Engineer: The target is UPF0102 protein J4N31_05215 from a Chloroflexota bacterium, or possibly one domain of it.

Target sequence: MPSARSTLGTRGEALAAAHLEGLGMRIAARNYRSRYGEVDLVAHDGDTLVFVEVKTRRTSSYGTPEESVTPRKLDRLAKTAALYLQEHGLEQRPWRVDLLAIKLGKDGPSINHVRSIVERDPA

Our starting 64-residue minibinder: MENEFLQVFRDSLDLALARGDAEEVREVAADVRAVIRLGGEATPEERRSLLEYARSVEEEIERR

Folding the sequences together gives this model.
């Protein structure tokens, strides 16, 4: 039986996708997997590829709403992004990794969008 | 694209209702209202349908 965390995460991803689309981005992929790890969402922001990590937490039990991305996770995200770009022939596009930290609770969700936690420009 | 994102909310409402979890129903309903407000590719009919469903589940759990 999937836990309540499993459904929480999928709701968080749905909210993240809607947030990105509201900013004018187009969702290209969900749950892209590689040998290095997974990326929750891939989106186009114009010519830029945006790889999105979604961290979802519940606030109904009182607690600090902070989520962080460890250096090891950042490295895995960057490697996974590179593979996505290679598979799709997009190595020459600018790209970045963003974090969406989402809190779910009785007063509605809050979204903290942290842009460019990893950034690469093919110089 | 299909509205896979919106189906998540229906499934979440169904599960919360089946468990009798009034707090979770209310939280998911708030998420529904937020996702509709944020936008995306849902049609007006899909939005209305999901909002109506969330409201009906909220009403049912409150009667228990």
């Amino acid at each position: 039986m999937p836990s309540a965390r499993s459904t929480l995460g999928t709701r968080g991803e749905a909210l993240a996708a809607a947030h990105l689309e509201g900013l004018g981005m187009r969702i290209a992929a969900r749950n892209y997997r590689s040998r290095y790890g997974e990326v929750d969402l891939v989106a186009h922001d114009g010519d830029t590829l945006v790889f999105v990590e979604v961290k979802t937490r519940r606030t109904s039990s009182y607690g600090t709403p902070e989520e962080s991305v460890t250096p090891r996770k950042l490295d895995r995200l960057a490697k996974t992004a590179a593979l996505y770009l290679q598979e799709h022939g997009l190595e020459q596009r600018p790209w970045r990794v963003d974090l969406l930290a989402i809190k779910l609770g009785k007063d509605g969700p809050s979204i903290n969008h942290v842009r460019s936690i990893v950034e690469r420009d093919p110089a | 694209m299909e509205n896979e994102f919106l189906q998540v909310f229906r499934d979440s409402l169904d599960l919360a209702l089946a468990r009798g979890d009034a707090e979770e129903v209310r939280e998911v309903a708030a998420d529904v209202r937020a996702v509709i407000r944020l936008g995306g590719e849902a049609t007006p009919e899909e939005r209305r349908s999901l909002l109506e469903y969330a409201r009906s589940v909220e009403e049912e759990i409150e009667r228990r």

Where is the site?

Analyst: It spans the target's helical stretch from Ala4 to Gly22, the strand residues Arg30, Arg58, Leu104 and Ile111, and nearby loops. All structures and changes in binding here come from computation, not measurement.

Engineer: The first round changes the binder's Glu4 to Lys and Glu27 to Asn. Glu4 pairs with target Arg30, while Glu27 pairs with Arg58 and rests against Gly105 and Lys106.

Analyst: The variant ranks far worse, with no reliable pose. Removing two acids that face arginines may be costly, but neither mutation can be blamed alone. The starting design remains the reference, our running best.

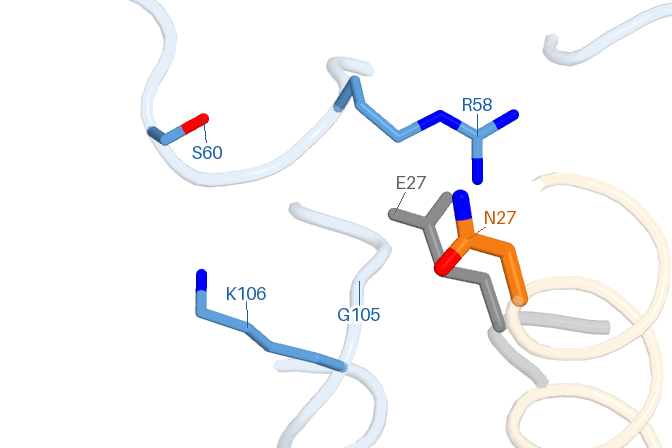
Glu27 to Asn near target Arg58, Gly105 and Lys106, with the old side chain gray, the new orange and target residues blue. In every panel, a dashed line is a polar contact in that particular model; the discussion ignores those that don't recur across predictions.

Engineer: What about Val28 to Arg? The valine, in the binder's second helix, lies against target Arg11.

Analyst: That is predicted to diminish binding sharply, and the binder cannot be placed confidently. A long cation probably crowds and repels Arg11.

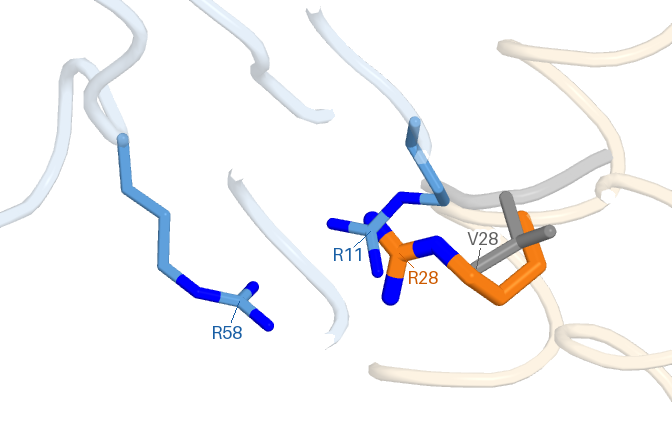
Val28 to Arg beside target Arg11 and Arg58.

Engineer: And Val28 to Glu, facing that same arginine?

Analyst: It too ranks far worse, without a dependable pose. Since both charges fare badly, the position seems to need a compact nonpolar group against Arg11. Valine stays.

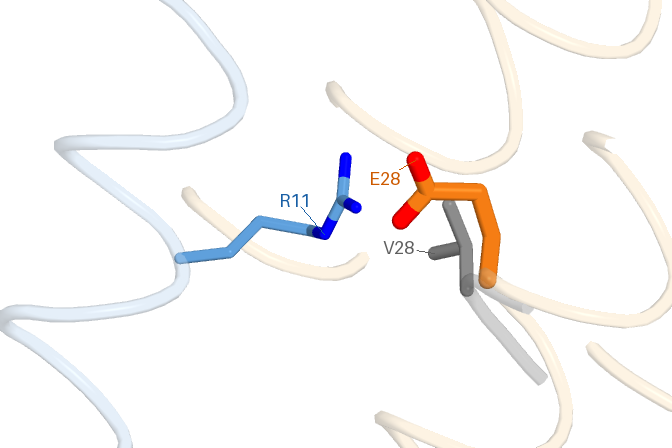
Val28 to Glu by target Arg11, overlaid on the reference pose.

Engineer: In the first helix, Phe5 touches the target's Ala14, Ala17 and Arg30. How does Phe5 to Asp fare?

Analyst: It is a far better predicted binder and becomes the reference. Asp5 still touches Ala14 and takes over the salt bridge to Arg30 from the binder's Glu4. A short acid likely complements that arginine better than a ring does.

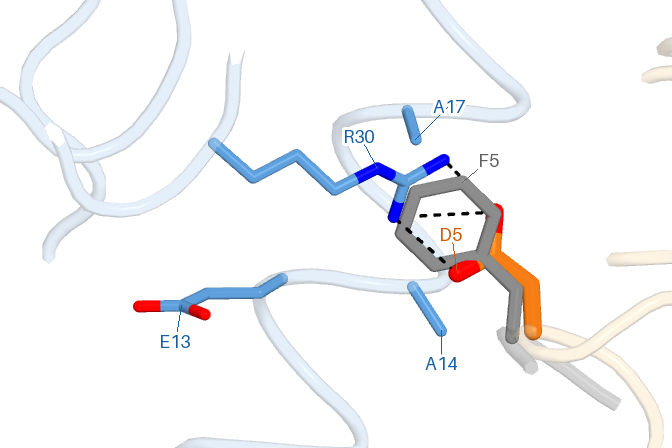
Phe5 to Asp among target Glu13, Ala14, Ala17 and Arg30.

Engineer: Next come Val35 to Phe and Gly40 to Trp. Val35 meets target Leu15, and Gly40, in a loop, grazes Ala18 and Glu21.

Analyst: By the model, this pair is much less likely to bind, and no trustworthy pose emerges. Either ring could be too bulky, or the loop may need glycine's flexibility. Neither is kept.

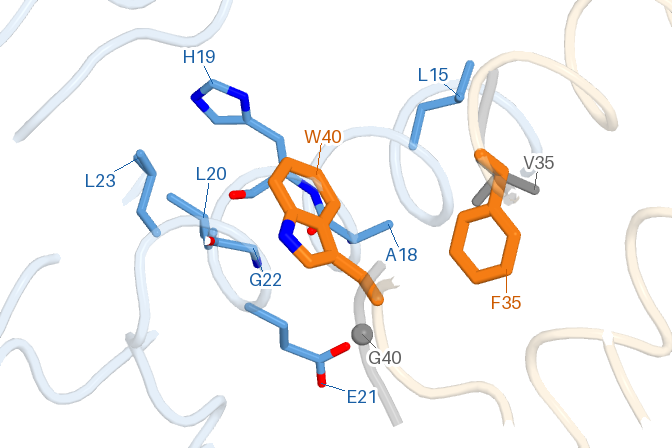
Val35 to Phe and Gly40 to Trp near target Leu15, Ala18 and Glu21, overlaid on the reference pose.

Engineer: What about Ser12 to Asp with Ala34 to Phe? They touch the target's Arg11 and Pro109, respectively.

Analyst: The ranking is about level, so the reference stands. Asp12 adds a salt bridge to target Arg11 and a hydrogen bond to Ser6, and Phe34 reaches Ile111, while the binder's Leu38 loses target His19. Extra contacts need not add up to a gain.

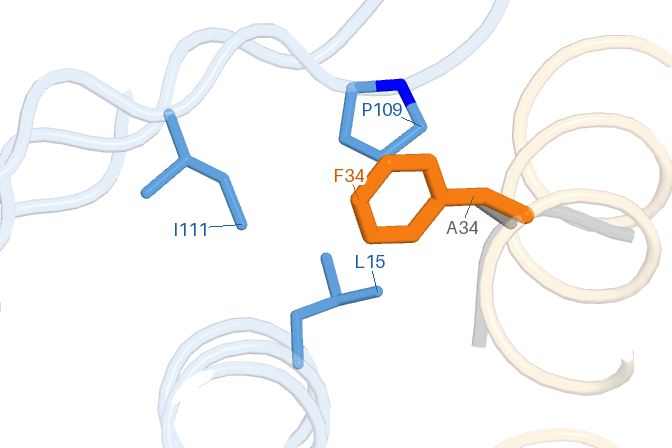
Ala34 to Phe beside target Leu15, Pro109 and Ile111.

Engineer: Now Glu24 to Asp and Leu38 to Gln, both in the second helix. Glu24 bridges to target Arg11 and Arg58, and Leu38 covers Ala18 and His19.

Analyst: Together they rank far worse, leaving the pose uncertain, and are dropped. Aspartate is less suited to a helix and glutamine gives up a hydrophobic contact, so either could be responsible.

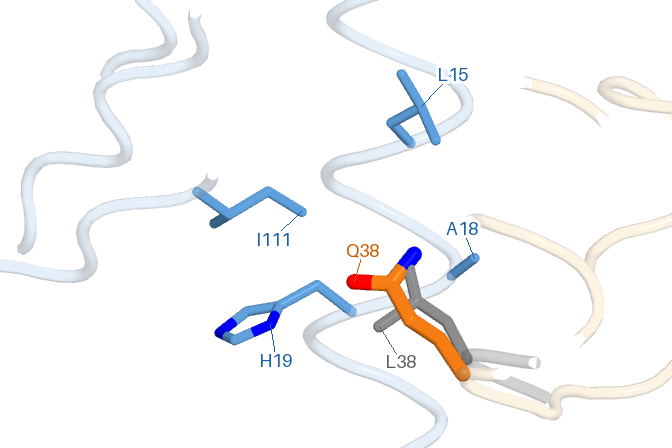
Leu38 to Gln near target Leu15, Ala18 and His19, overlaid on the reference pose.

Engineer: The binder's Arg19, in the first helix, has no consistent target contact. What does Arg19 to Glu do?

Analyst: It is predicted to boost binding and is carried forward. Glu19 touches target Ser3 and hydrogen-bonds to the backbone of Ala4. The binder's Leu15 now meets both, and its Ser12 bonds to target Thr7. An acid plausibly suits the free backbone amides where the target helix begins.

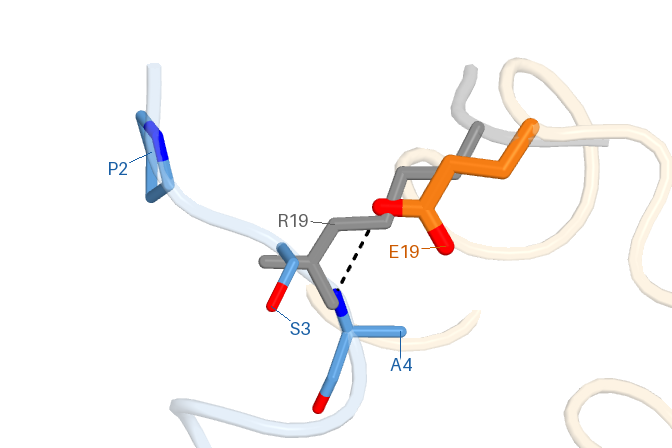
Arg19 to Glu near target Pro2, Ser3 and Ala4.

Engineer: With that residue against target Ser3 and Ala4, how about Glu19 to Thr?

Analyst: Threonine makes a poorer predicted binder and holds no lasting target contact. It probably lacks the reach and charge to engage that backbone, so Glu19 stays.

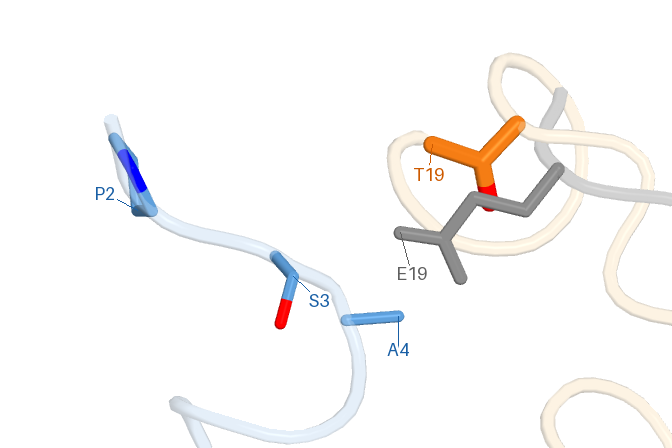
Glu19 to Thr near target Pro2, Ser3 and Ala4.

Engineer: Then Glu27 to Arg with Gly40 to Ser? Glu27 still contacts target Arg58, Gly105 and Lys106, and Gly40 brushes Ala18 and Glu21.

Analyst: Predicted binding is essentially unchanged, as is the reference. Arg27 touches target Lys106 but sits near the like charge of Arg58, and Ser40 remains peripheral. That salt bridge looks dispensable, though new contacts, binder Asp31 with target Leu15 and binder Glu41 with target Glu21, may compensate.

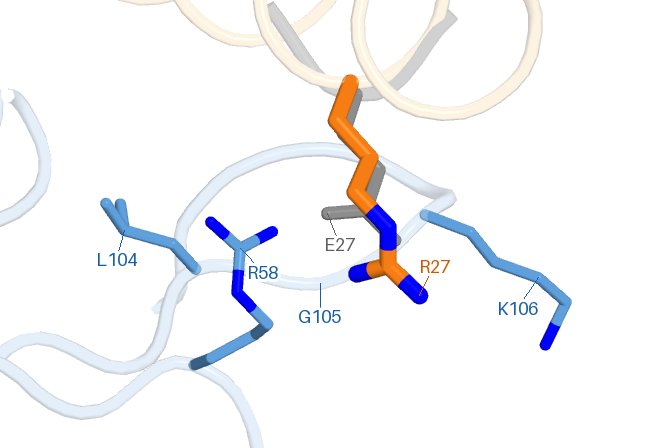
Glu27 to Arg among target Arg58, Leu104, Gly105 and Lys106.

Engineer: The next round pairs the binder's Leu15 to Phe with Glu27 to Ser. The leucine lies on target Ser3 and Ala4, and the glutamate pairs with Arg58.

Analyst: This ranks worse and is set aside. Ser27 hydrogen-bonds to target Arg11 and touches Gly105, but Phe15 finds no stable contact, and the binder's Glu19 and Ser12 lose their hydrogen bonds. The ring may unsettle that end of the interface, though its effect isn't isolated.

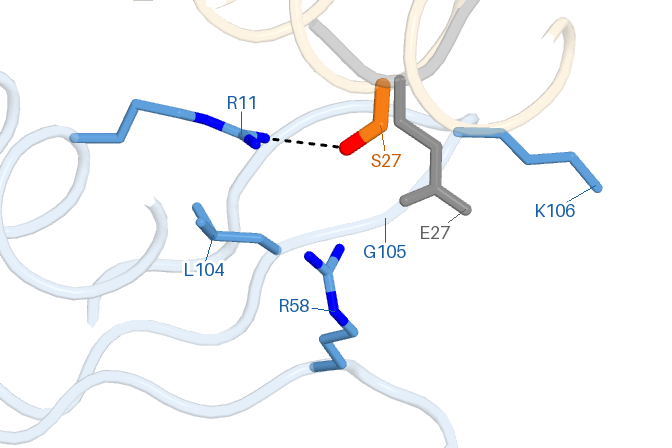
Glu27 to Ser near target Arg11, Arg58, Gly105 and Lys106.

Engineer: In the reference, Glu24 touches target Ala4 and forms salt bridges with Arg5, Arg11 and Arg58. What happens with Glu24 to Lys?

Analyst: The model finds it far less likely to bind and gives no convincing pose. Lysine among three arginines presumably meets strong repulsion. It is not kept.

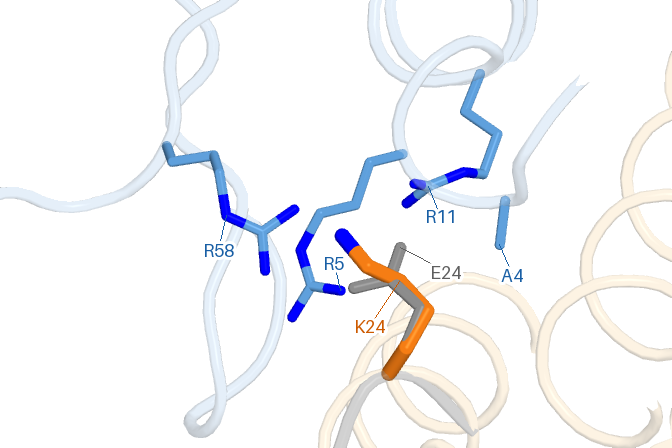
Glu24 to Lys among target Ala4, Arg5, Arg11 and Arg58, overlaid on the reference pose.

Engineer: How about Ala34 to Leu with Glu62 to Asp? Ala34 touches target Pro109, while Glu62, in the third helix, has no regular target contact.

Analyst: The pair ranks better and becomes the reference. Leu34 spans the target's Leu15, Pro109 and Ile111, the binder's Phe9 also reaches that leucine, and Asp62 stays out of contact. Filling this hydrophobic patch is the likelier cause, although the mutations aren't separated.

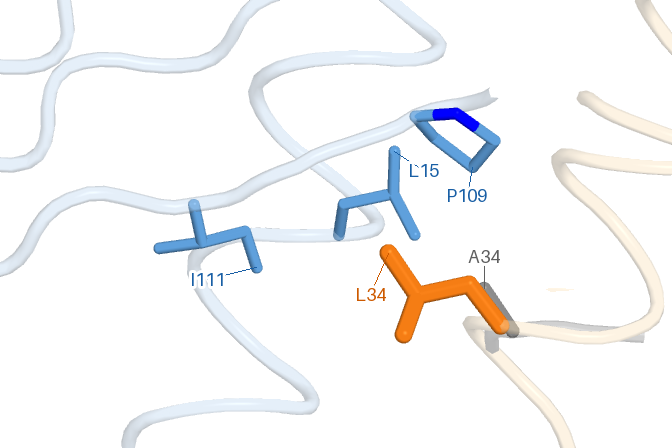
Ala34 to Leu beside target Leu15, Pro109 and Ile111.

Engineer: And Glu24 to Ile? The glutamate now touches target Ala4 and pairs with Arg11 and Arg58.

Analyst: Isoleucine gives a better predicted binder and is adopted. It gives up both salt bridges and nestles against target Ala4 and Arg5, while the binder's Ser12 gains contact with Arg11. Nonpolar packing apparently serves better here than charge pairing, and it avoids the repulsion lysine would face.

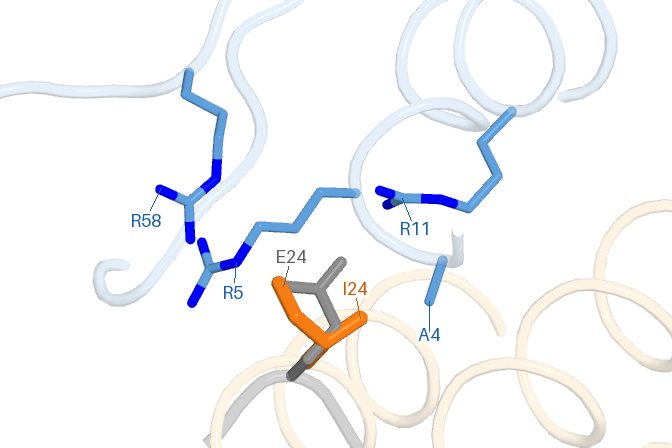
Glu24 to Ile among target Ala4, Arg5, Arg11 and Arg58.

Engineer: Asp31, in the second helix, forms a salt bridge with target Arg11. What does Asp31 to Glu do?

Analyst: Predicted binding diminishes greatly, so aspartate stays. Glu31 keeps the bridge and presses on target Arg11 and Leu15, but the pose shifts, and the binder's Leu34 loses target Leu15 and Ile111. One extra methylene seems enough to disturb the neighboring packing.

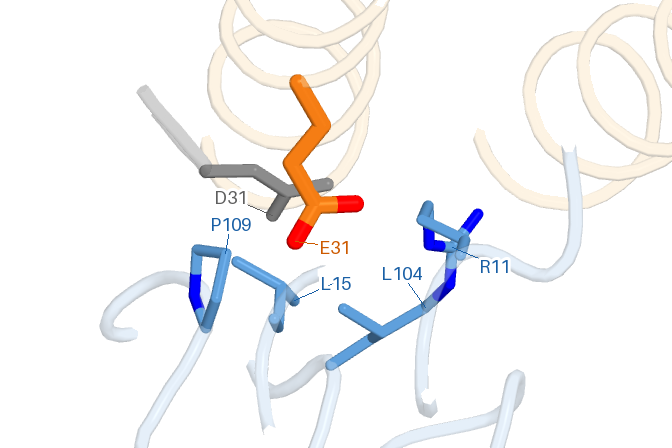
Asp31 to Glu near target Arg11, Leu15, Leu104 and Pro109.

Engineer: What if Asp31 to Glu comes with the binder's Leu15 to Gln? Those residues currently contact target Arg11 and Ala4, respectively.

Analyst: That ranks worse than the reference, by a smaller margin. Gln15 touches target Ser3 and Ala4, and Glu31 keeps its bridge while meeting Leu15, Leu104 and Pro109. The binder's Ser12 slips off target Arg11. Glutamine may soften the cost of the longer acid, but the contacts don't show how. Neither is kept.

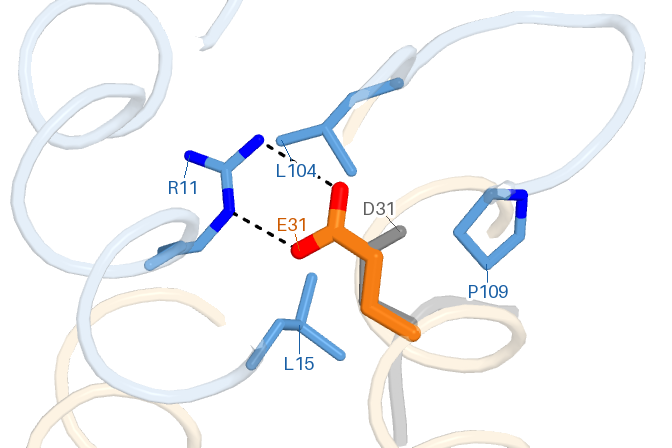
Asp31 to Glu, in the double variant, near target Arg11, Leu15, Leu104 and Pro109.

Engineer: Which design is best overall?

Analyst: The one carrying Phe5 to Asp, Arg19 to Glu, Glu24 to Ile, Ala34 to Leu and Glu62 to Asp. It ranks far better than the start, with a confidently predicted interface.

Its sequence: MENEDLQVFRDSLDLALAEGDAEIVREVAADVRLVIRLGGEATPEERRSLLEYARSVEEEIDRR

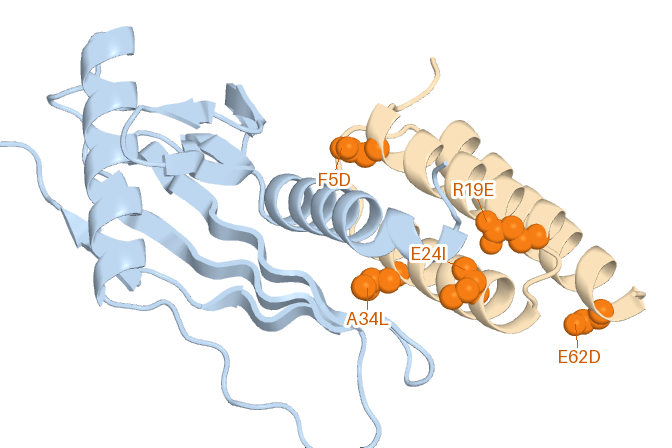
The whole final complex, target pale blue and binder pale orange, with side chains that differ from the start as orange spheres.

Engineer: So what does this target want from a binder?

Analyst: The predictions favor well-placed acids beside closely fitted nonpolar groups. The binder's Asp5 pairs with target Arg30, Glu19 with the backbone of target Ala4, and Asp31 with target Arg11, which the binder's Val8, Phe9 and Val28 also flank. Ile24 suits the target's Ala4 and Arg5. Leu34, Val35 and Leu38 cover the target's Leu15, Pro109, Ile111, Ala18 and His19, though the evidence for those three comes from paired mutations. Binder position 27 appears more forgiving.

The predictions disfavor either charge at binder position 28, lysine at 24, threonine at 19, a longer acid at 31, and large rings at 35 and 40 together. Near this target's arginines, a side chain's fit appears to matter as much as its charge.